The target was a putative phage head-tail adaptor of the SPP1 family, from Bacillaceae. Its binding site combined several strands with neighboring loops, and the binder was an antibody Fv, numbered here sequentially along each chain. Every structure and every effect on binding described below was predicted by computation, not measured.

Target sequence: MNIGRLKHRISLIEEVQTETTNGFKQKEWVEVKKTWSDIHTYQRSKKVENDKEFEEVTIVFTLRYQTINKNHRIRYQGKDFIIQSVQDKTFEKRFLEVSASEVV

Starting design: VH: EVKLLESGPGLVQPSQTLSLTCTVSGFSDDSDSDSWVRQPPGKGLEWIAAITDNGALLYNSALKSRLSINRDTSKSQVFLKMNSLQTEDTAIYFCTRGNLSGGFEYWGPGTMVTVSS VL: DIQMTQSPPSLSASLGDKVTITCQASQDIQVLLAWYQQKPGKAPRQLIRYARIPQLGTPSRFSGSGSGRDFSFSISNVASEDIASYYCLQAEPLSTFGAGTKLEIK

Predicted starting complex, target first:
């Protein structure tokens, strides 16, 4: 894979407060930016919730260097992902690796 | 609630270096950066520089060679230096905090800098 | 660098009018645009972010729209307290303000 070729279009979404026509305030997730990304599945630890065992899967998105707000989430192919970490692993300010987990 | 307060020298002479300090207090989940914005008297707003919470430095391209922005996190302060001042650098200098994608939500009252002999 | 062309540079309106200010970006900025109000002698106040999302406390008569390169900001039912200069901001670094629009009430 050629480094720097980012093949997938993802959306950064942000939770914003909006008003209904009746003036009632509510929160919603809106797309604020689209960006190119490479995507890798990264197998994780097993979790136990309600006496059931689950495999937690972390997705790593590779983006060009840009500001990622801690209130951002990633939307890709109709699924939302909570950002867990943002790292510039090479300290070159060229690419970011964003670890995220799907919202279920 | 975020509060910002600029401090600076007021009157400076041409060719000197401007040093500005912004003291930032309070917290906002939405913010990721601090910026400097200036406004010459009777003119519009001009973004100058930003420093992100993760340490990225951004400068207005026309001014970059004369600018330095840095942060002292222990004092919650952001600093701007501008070298080789000219009379055209006379402006109100605002410190802002916000989300670089969403813009500048919090503004200080500004500090006037006059560059004159 | 992204250039922002804001129009008109000034407006004169009567109370109750609807006014519209436009900004055009030199390239696609998606929805990364904010609108500011600045009253004389004061710091700017953000009214709208992401082209259309009002900030908390923004009166409902203020609205924004657009995406890509062409953006509009409207004030319906203009009131005397709306006398100010208005600026758009392309928010993606390196950030760029429009030249501003002065609103006066005749």
């Amino acid at each position: 894979m050629n480094i720097g070729r980012l093949k997938h279009r993802i959306s950064l979404i942000e939770e914003v407060q909006t008003e209904t026509t009746n003036g009632f305030k509510q929160k919603e997730w809106v797309e604020v930016k689209k960006t190119w990304s490479d995507i890798h599945t990264y197998q994780r630890s097993k979790k136990v919730e309600n006496d059931k065992e689950f495999e937690e899967v972390t997705i790593v998105f590779t983006l060009r260097y840009q500001t990622i707000n801690k209130n951002h989430r990633i939307r890709y192919q109709g699924k939302d992902f909570i950002i867990q970490s943002v790292q510039d692993k090479t300290f070159e300010k060229r690419f970011l690796e964003v670890s995220a987990s799907e919202v279920v | 609630e975020v509060k910002l307060l600029e401090s600076g020298p007021g009157l400076v002479q041409p060719s000197q270096t401007l040093s500005l300090t912004c003291t930032v207090s309070g917290f906002s989940d939405d913010s990721d950066s601090d910026s400097w914005v200036r406004q010459p008297p009777g003119k519009g707003l001009e973004w100058i520089a930003a420093i992100t919470d993760n340490g990225a430095l951004l400068y207005n391209s026309a001014l970059k060679s004369r600018l330095s922005i840095n942060r002292d996190t222990s004092k919650s302060q952001v600093f701007l230096k501008m070298n080789s001042l000219q009379t055209e650098d006379t402006a109100i200098y605002f410190c802002t905090r916000g989300n670089l994608s969403g813009g500048f939500e919090y503004w200080g009252p500004g500090t006037m800098v006059t560059v004159s002999s | 660098d992204i250039q922002m062309t804001q129009s008109p540079p000034s407006l004169s309106a009567s109370l109750g009018d609807k006014v519209t200010i436009t900004c055009q970006a030199s390239q696609d900025i998606q929805v990364l645009l904010a609108w500011y109000q600045q009253k004389p002698g004061k710091a700017p106040r953000q009214l709208i972010r992401y082209a259309r999302i009002p900030q908390l406390g923004t009166p409902s008569r203020f609205s924004g729209s657009g995406s890509g390169r062409d953006f509009s900001f409207s004030i319906s039912n203009v009131a005397s307290e709306d006398i100010a200069s208005y600026y758009c901001l392309q928010a993606e670094p390196l950030s760029t303000f429009g030249a501003g629009t002065k609103l006066e009430i005749k």

In the starting model, VL lay mainly against the target's strands, around Glu14, Val16 and Val32 to Lys34, while VH faced the loop containing Thr67, Asn69 and Asn71. Each step tested a substitution on the incumbent, the best design so far.

The first substitution was VH L57P, in CDR-H2, where leucine only grazed target Lys93. It was predicted to improve binding and joined the incumbent. Proline made no lasting contact with the target, so the contacts did not explain the gain; its ring may have steadied the loop.

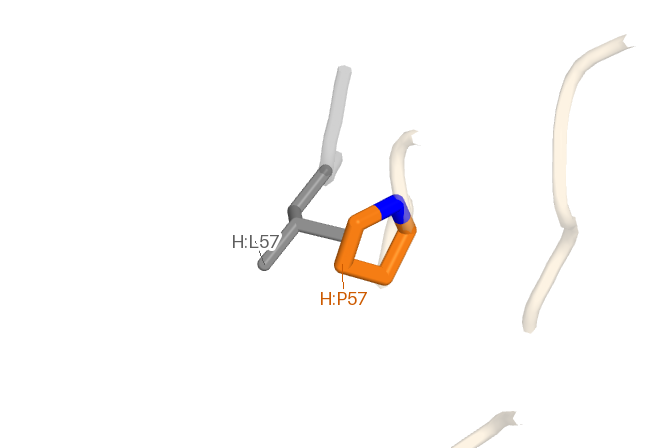
VH L57P, with no target residue near enough to draw; close-ups show the old side chain in gray, the new in orange and target residues in blue. Only one of the repeated predictions is pictured each time, with dashes for its possible hydrogen bonds; a bond that most other predictions lack is treated as absent in the text.

VH L100Y changed a CDR-H3 leucine that lightly touched target Thr67. This was expected to hurt badly, and leucine stayed. The variant could not be placed reliably on the target, perhaps because a rigid aromatic ring needed more room than the position offered.

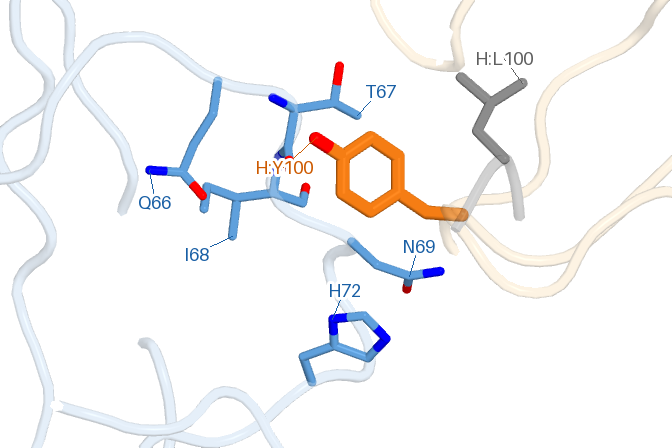
VH L100Y, superposed on the incumbent's pose, with target Gln66, Thr67, Ile68, Asn69 and His72.

In CDR-L3, VL E92Y replaced a glutamate that formed a salt bridge with target Lys33. Binding was predicted to be severely impaired, and the substitution was dropped. No dependable model of the complex emerged. Tyrosine lacks the negative charge that had paired with the lysine, which was the likely cause.

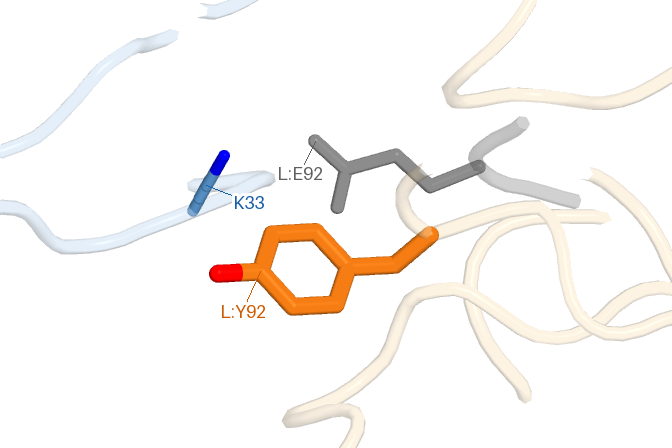
VL E92Y beside target Lys33.

VL Q30W replaced a CDR-L1 glutamine that packed against target Lys33 and Lys34 and hydrogen-bonded to the Lys34 backbone. It was expected to hurt greatly and was not kept. The binding geometry became uncertain, suggesting that a broad indole could not reproduce the fit of a slender amide.

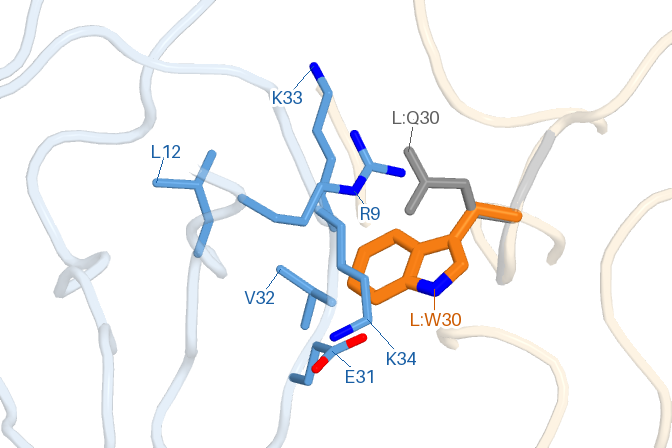
VL Q30W, superposed on the incumbent's pose, with target Arg9, Leu12 and Glu31 to Lys34.

VL E92L returned to the glutamate paired with target Lys33. The prediction was for sharply impaired binding, so glutamate remained. Again no reliable pose was found. Since aromatic and aliphatic replacements fared alike, the missing charge was a better explanation than bulk.

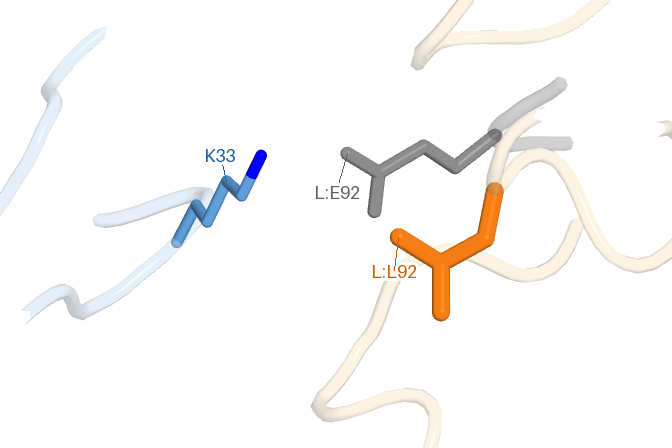
VL E92L, superposed on the incumbent's pose, with target Lys33.

VL L32D altered a CDR-L1 leucine that rested against target Lys33. It was predicted to impair binding heavily and was discarded. The complex could not be modelled with confidence. An acid might seem a natural partner for lysine, but lysine also has a long hydrocarbon stem, and this position probably served to cover it.

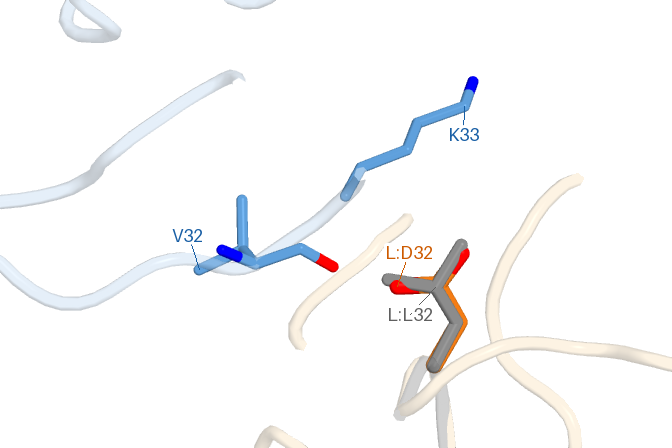
VL L32D, superposed on the incumbent's pose, with target Val32 and Lys33.

Next came VH S101M, at a CDR-H3 serine with no stable target contact. This substitution was expected to help and was carried forward. Methionine packed against target Leu12, Lys33 and His72. Its long, flexible, nonpolar side chain apparently filled a space between the strands and the loop that serine was too short to reach.

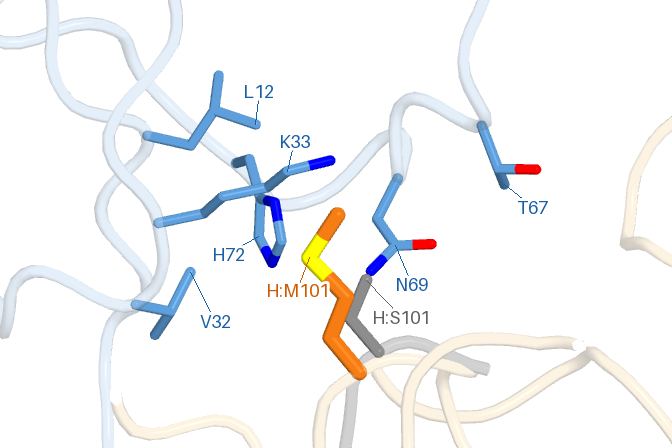
VH S101M among target Leu12, Val32, Lys33, Thr67, Asn69 and His72.

VL Y50F removed the hydroxyl from a CDR-L2 tyrosine that hydrogen-bonded to target Glu14 and packed on Glu14 and Val32. It was predicted to impair binding, and tyrosine was retained. Phenylalanine kept both packing contacts and added Val16, but could not form the hydrogen bond. Extra packing seemingly did not compensate for depriving the carboxylate of a partner.

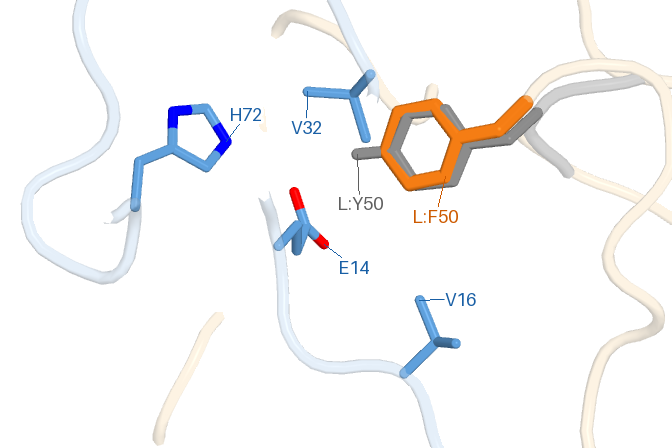
VL Y50F with target Glu14, Val16, Val32 and His72.

With VL L32T, the leucine lying on target Lys33 gave way to a smaller, polar residue. The change was expected to hurt considerably and was set aside. Threonine merely brushed Val32, and VL Gln30 lost its packing on Lys34. Elsewhere, VH Ser31 gained a backbone hydrogen bond to target Lys70, and VH Asp32 packed on and hydrogen-bonded to Asn69. These gains apparently could not offset the loosened hold on the two lysines.

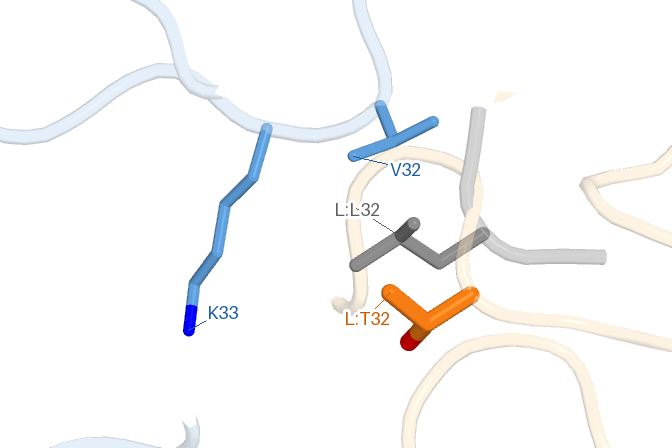
VL L32T with target Val32 and Lys33.

VL Q30E put an acid in place of the glutamine that lay along target Lys33 and Lys34. Binding was predicted to be much impaired, leaving the incumbent unchanged. Glutamate kept the Lys33 packing and a hydrogen bond to the Lys34 backbone but no longer packed on Lys34, while VH Asn99 gained a hydrogen bond to target Asn69. Such modest shifts did not fully explain so large an effect, though the new charge notably formed no salt bridge.

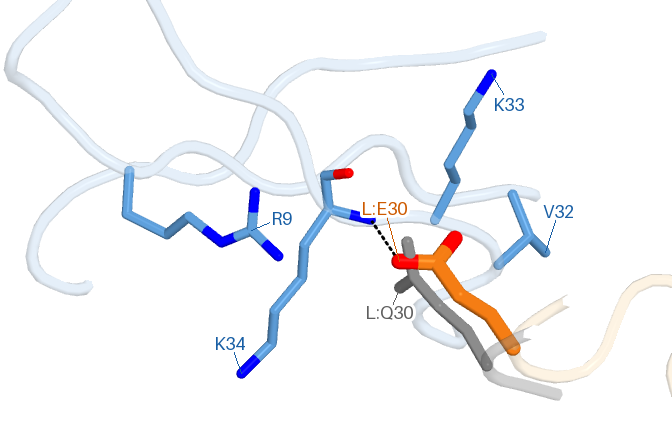
VL Q30E with target Arg9, Val32, Lys33 and Lys34.

VL Q30Y offered tyrosine for the same glutamine and its contacts with the two lysines. It was expected to hurt markedly and was rejected. Tyrosine hydrogen-bonded to target Glu31 and packed on Glu31, Val32 and Lys33, and VH Asn99 again bonded to Asn69. However, the Lys34 contacts vanished, and VL Leu32 lost its packing on Lys33. Taken together, the variants suggested that this position needed both the shape and the neutral amide of glutamine.

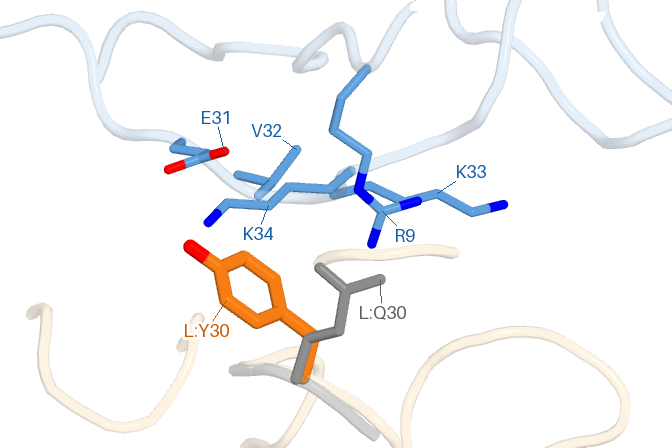
VL Q30Y with target Arg9 and Glu31 to Lys34.

In CDR-L2, VL I53T changed an isoleucine that packed on target Val16 and Val30. Impaired binding was predicted, so isoleucine stayed. Threonine kept only the Val16 contact, although VL Leu56 now packed on target Lys25. The two valines probably favored the larger, wholly nonpolar side chain.

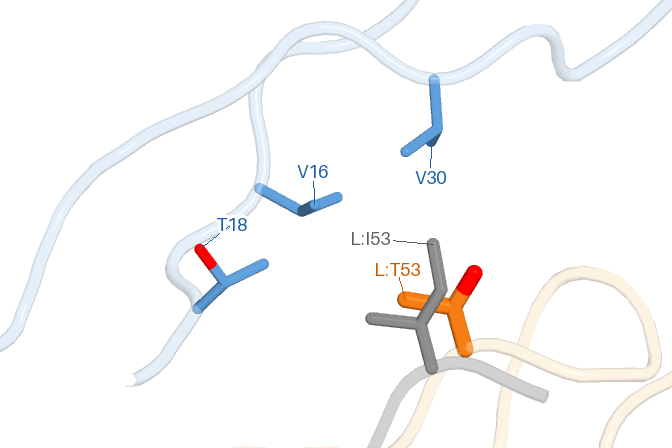
VL I53T with target Val16, Thr18 and Val30.

VL L56E replaced a CDR-L2 leucine that, in the incumbent, just touched target Gln17. Binding was predicted to remain about the same, and the substitution was not adopted. Glutamate did form a salt bridge with target Lys25. An ion pair at the edge of an interface competes with water, which may explain why it added so little.

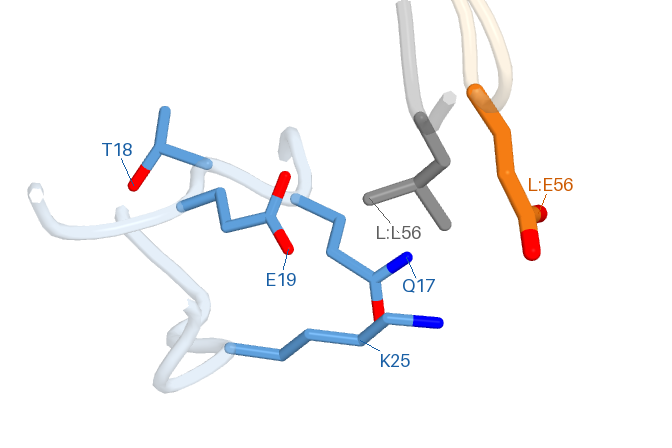
VL L56E with target Gln17, Thr18, Glu19 and Lys25.

VL L32F exchanged the leucine packed on target Lys33 for an aromatic residue. It was predicted to impair binding severely, and leucine was kept. No trustworthy pose was obtained. With acidic, small polar and aromatic replacements all faring poorly, the position seemed to require leucine's size and shape as well as its nonpolar character.

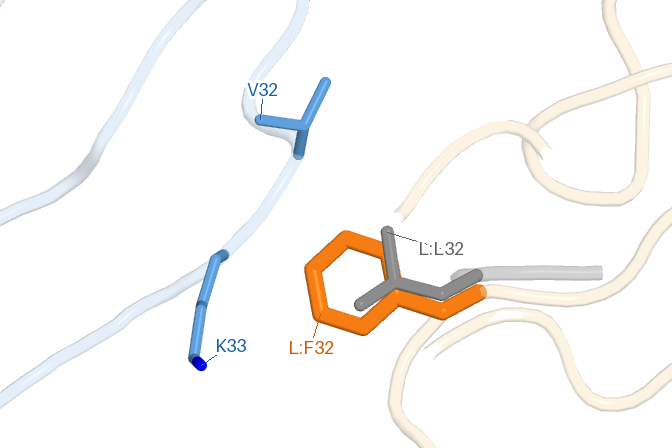
VL L32F with target Val32 and Lys33.

VH D32E lengthened a CDR-H1 aspartate that was in marginal contact with target Lys70. This was expected neither to help nor to hurt, and aspartate remained. Glutamate found no consistent partner, so neither acid appeared to contribute much directly.

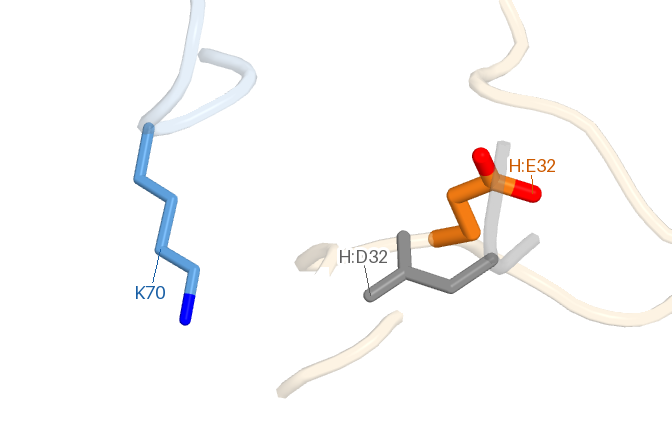
VH D32E beside target Lys70.

VH M101H changed the methionine that packed on target Leu12, Lys33 and His72. It was expected to hurt, so methionine stayed. Histidine hydrogen-bonded to the backbone of target Thr67 but lost all three packing contacts. Like serine, it probably lacked the nonpolar reach to fill this space.

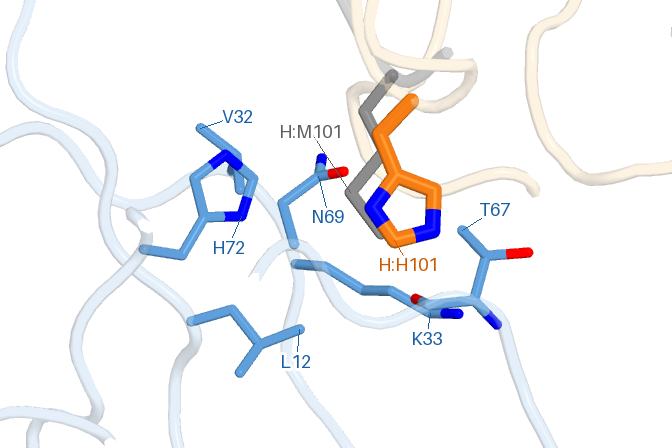
VH M101H among target Leu12, Val32, Lys33, Thr67, Asn69 and His72.

In CDR-H2, VH D53W replaced an aspartate that only skimmed target Lys70. It was predicted to improve binding and entered the incumbent. Tryptophan hydrogen-bonded to the backbone of target Ile68 and packed on Asn69, Lys70 and Val86. Elsewhere, VH Pro57 gained a backbone hydrogen bond to target Lys93, VH Met101 packed on Thr67, and VL Glu92 hydrogen-bonded to the Thr67 backbone. The indole, offering both a broad face and a hydrogen-bond donor, likely seated the Fv more snugly against the loop.

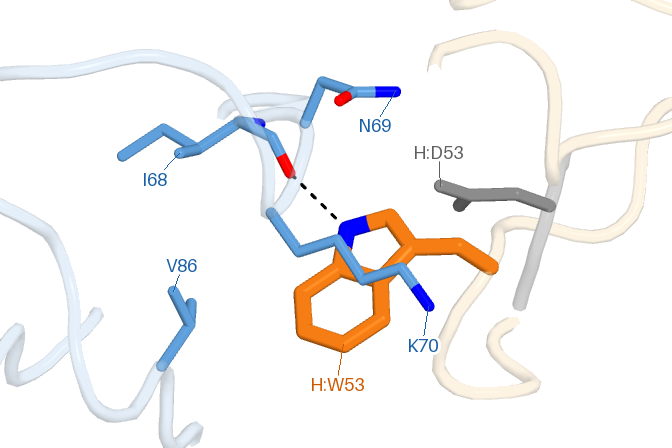
VH D53W with target Ile68, Asn69, Lys70 and Val86.

The best design overall carried VH L57P+S101M+D53W, with VL unchanged. It was predicted to bind far better than the starting design, and its interface was modelled with confidence.

Final design: VH: EVKLLESGPGLVQPSQTLSLTCTVSGFSDDSDSDSWVRQPPGKGLEWIAAITWNGAPLYNSALKSRLSINRDTSKSQVFLKMNSLQTEDTAIYFCTRGNLMGGFEYWGPGTMVTVSS VL: DIQMTQSPPSLSASLGDKVTITCQASQDIQVLLAWYQQKPGKAPRQLIRYARIPQLGTPSRFSGSGSGRDFSFSISNVASEDIASYYCLQAEPLSTFGAGTKLEIK

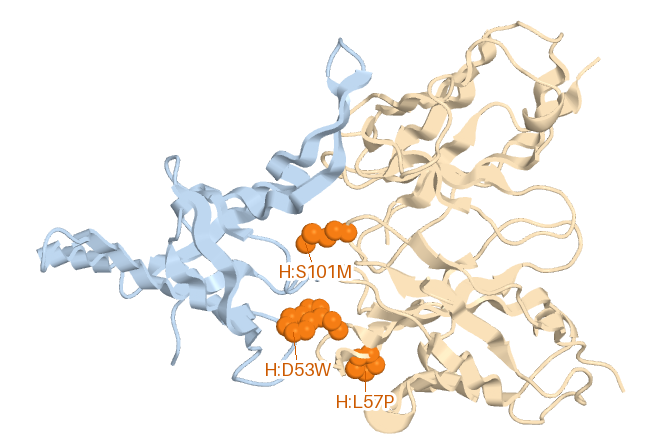
The final complex, with the target in pale blue, the binder in pale orange and the side chains that differ from the start as orange spheres.

For this target, the predictions favored a close hold on Lys33 and Lys34: an acid at VL 92 for the salt bridge, leucine at VL 32 for packing, and glutamine at VL 30 to lie along both lysines. Target Glu14 favored a hydrogen-bond donor, supplied by VL Tyr50 alongside the untested VL Arg49 and VH Asn99, while the nearby valines favored nonpolar isoleucine at VL 53. In VH, the preferred residues were a long, flexible, nonpolar side chain at 101, tryptophan at 53 against the Ile68 to Lys70 loop, leucine at 100 and proline at 57. The predictions argued against aromatic rings at VH 100 or at VL 30, 32 and 92, and against adding acids at VL 30 or 32 merely because lysines lay nearby. Glutamate at VL 56 or VH 32, where contact was marginal, offered no predicted advantage.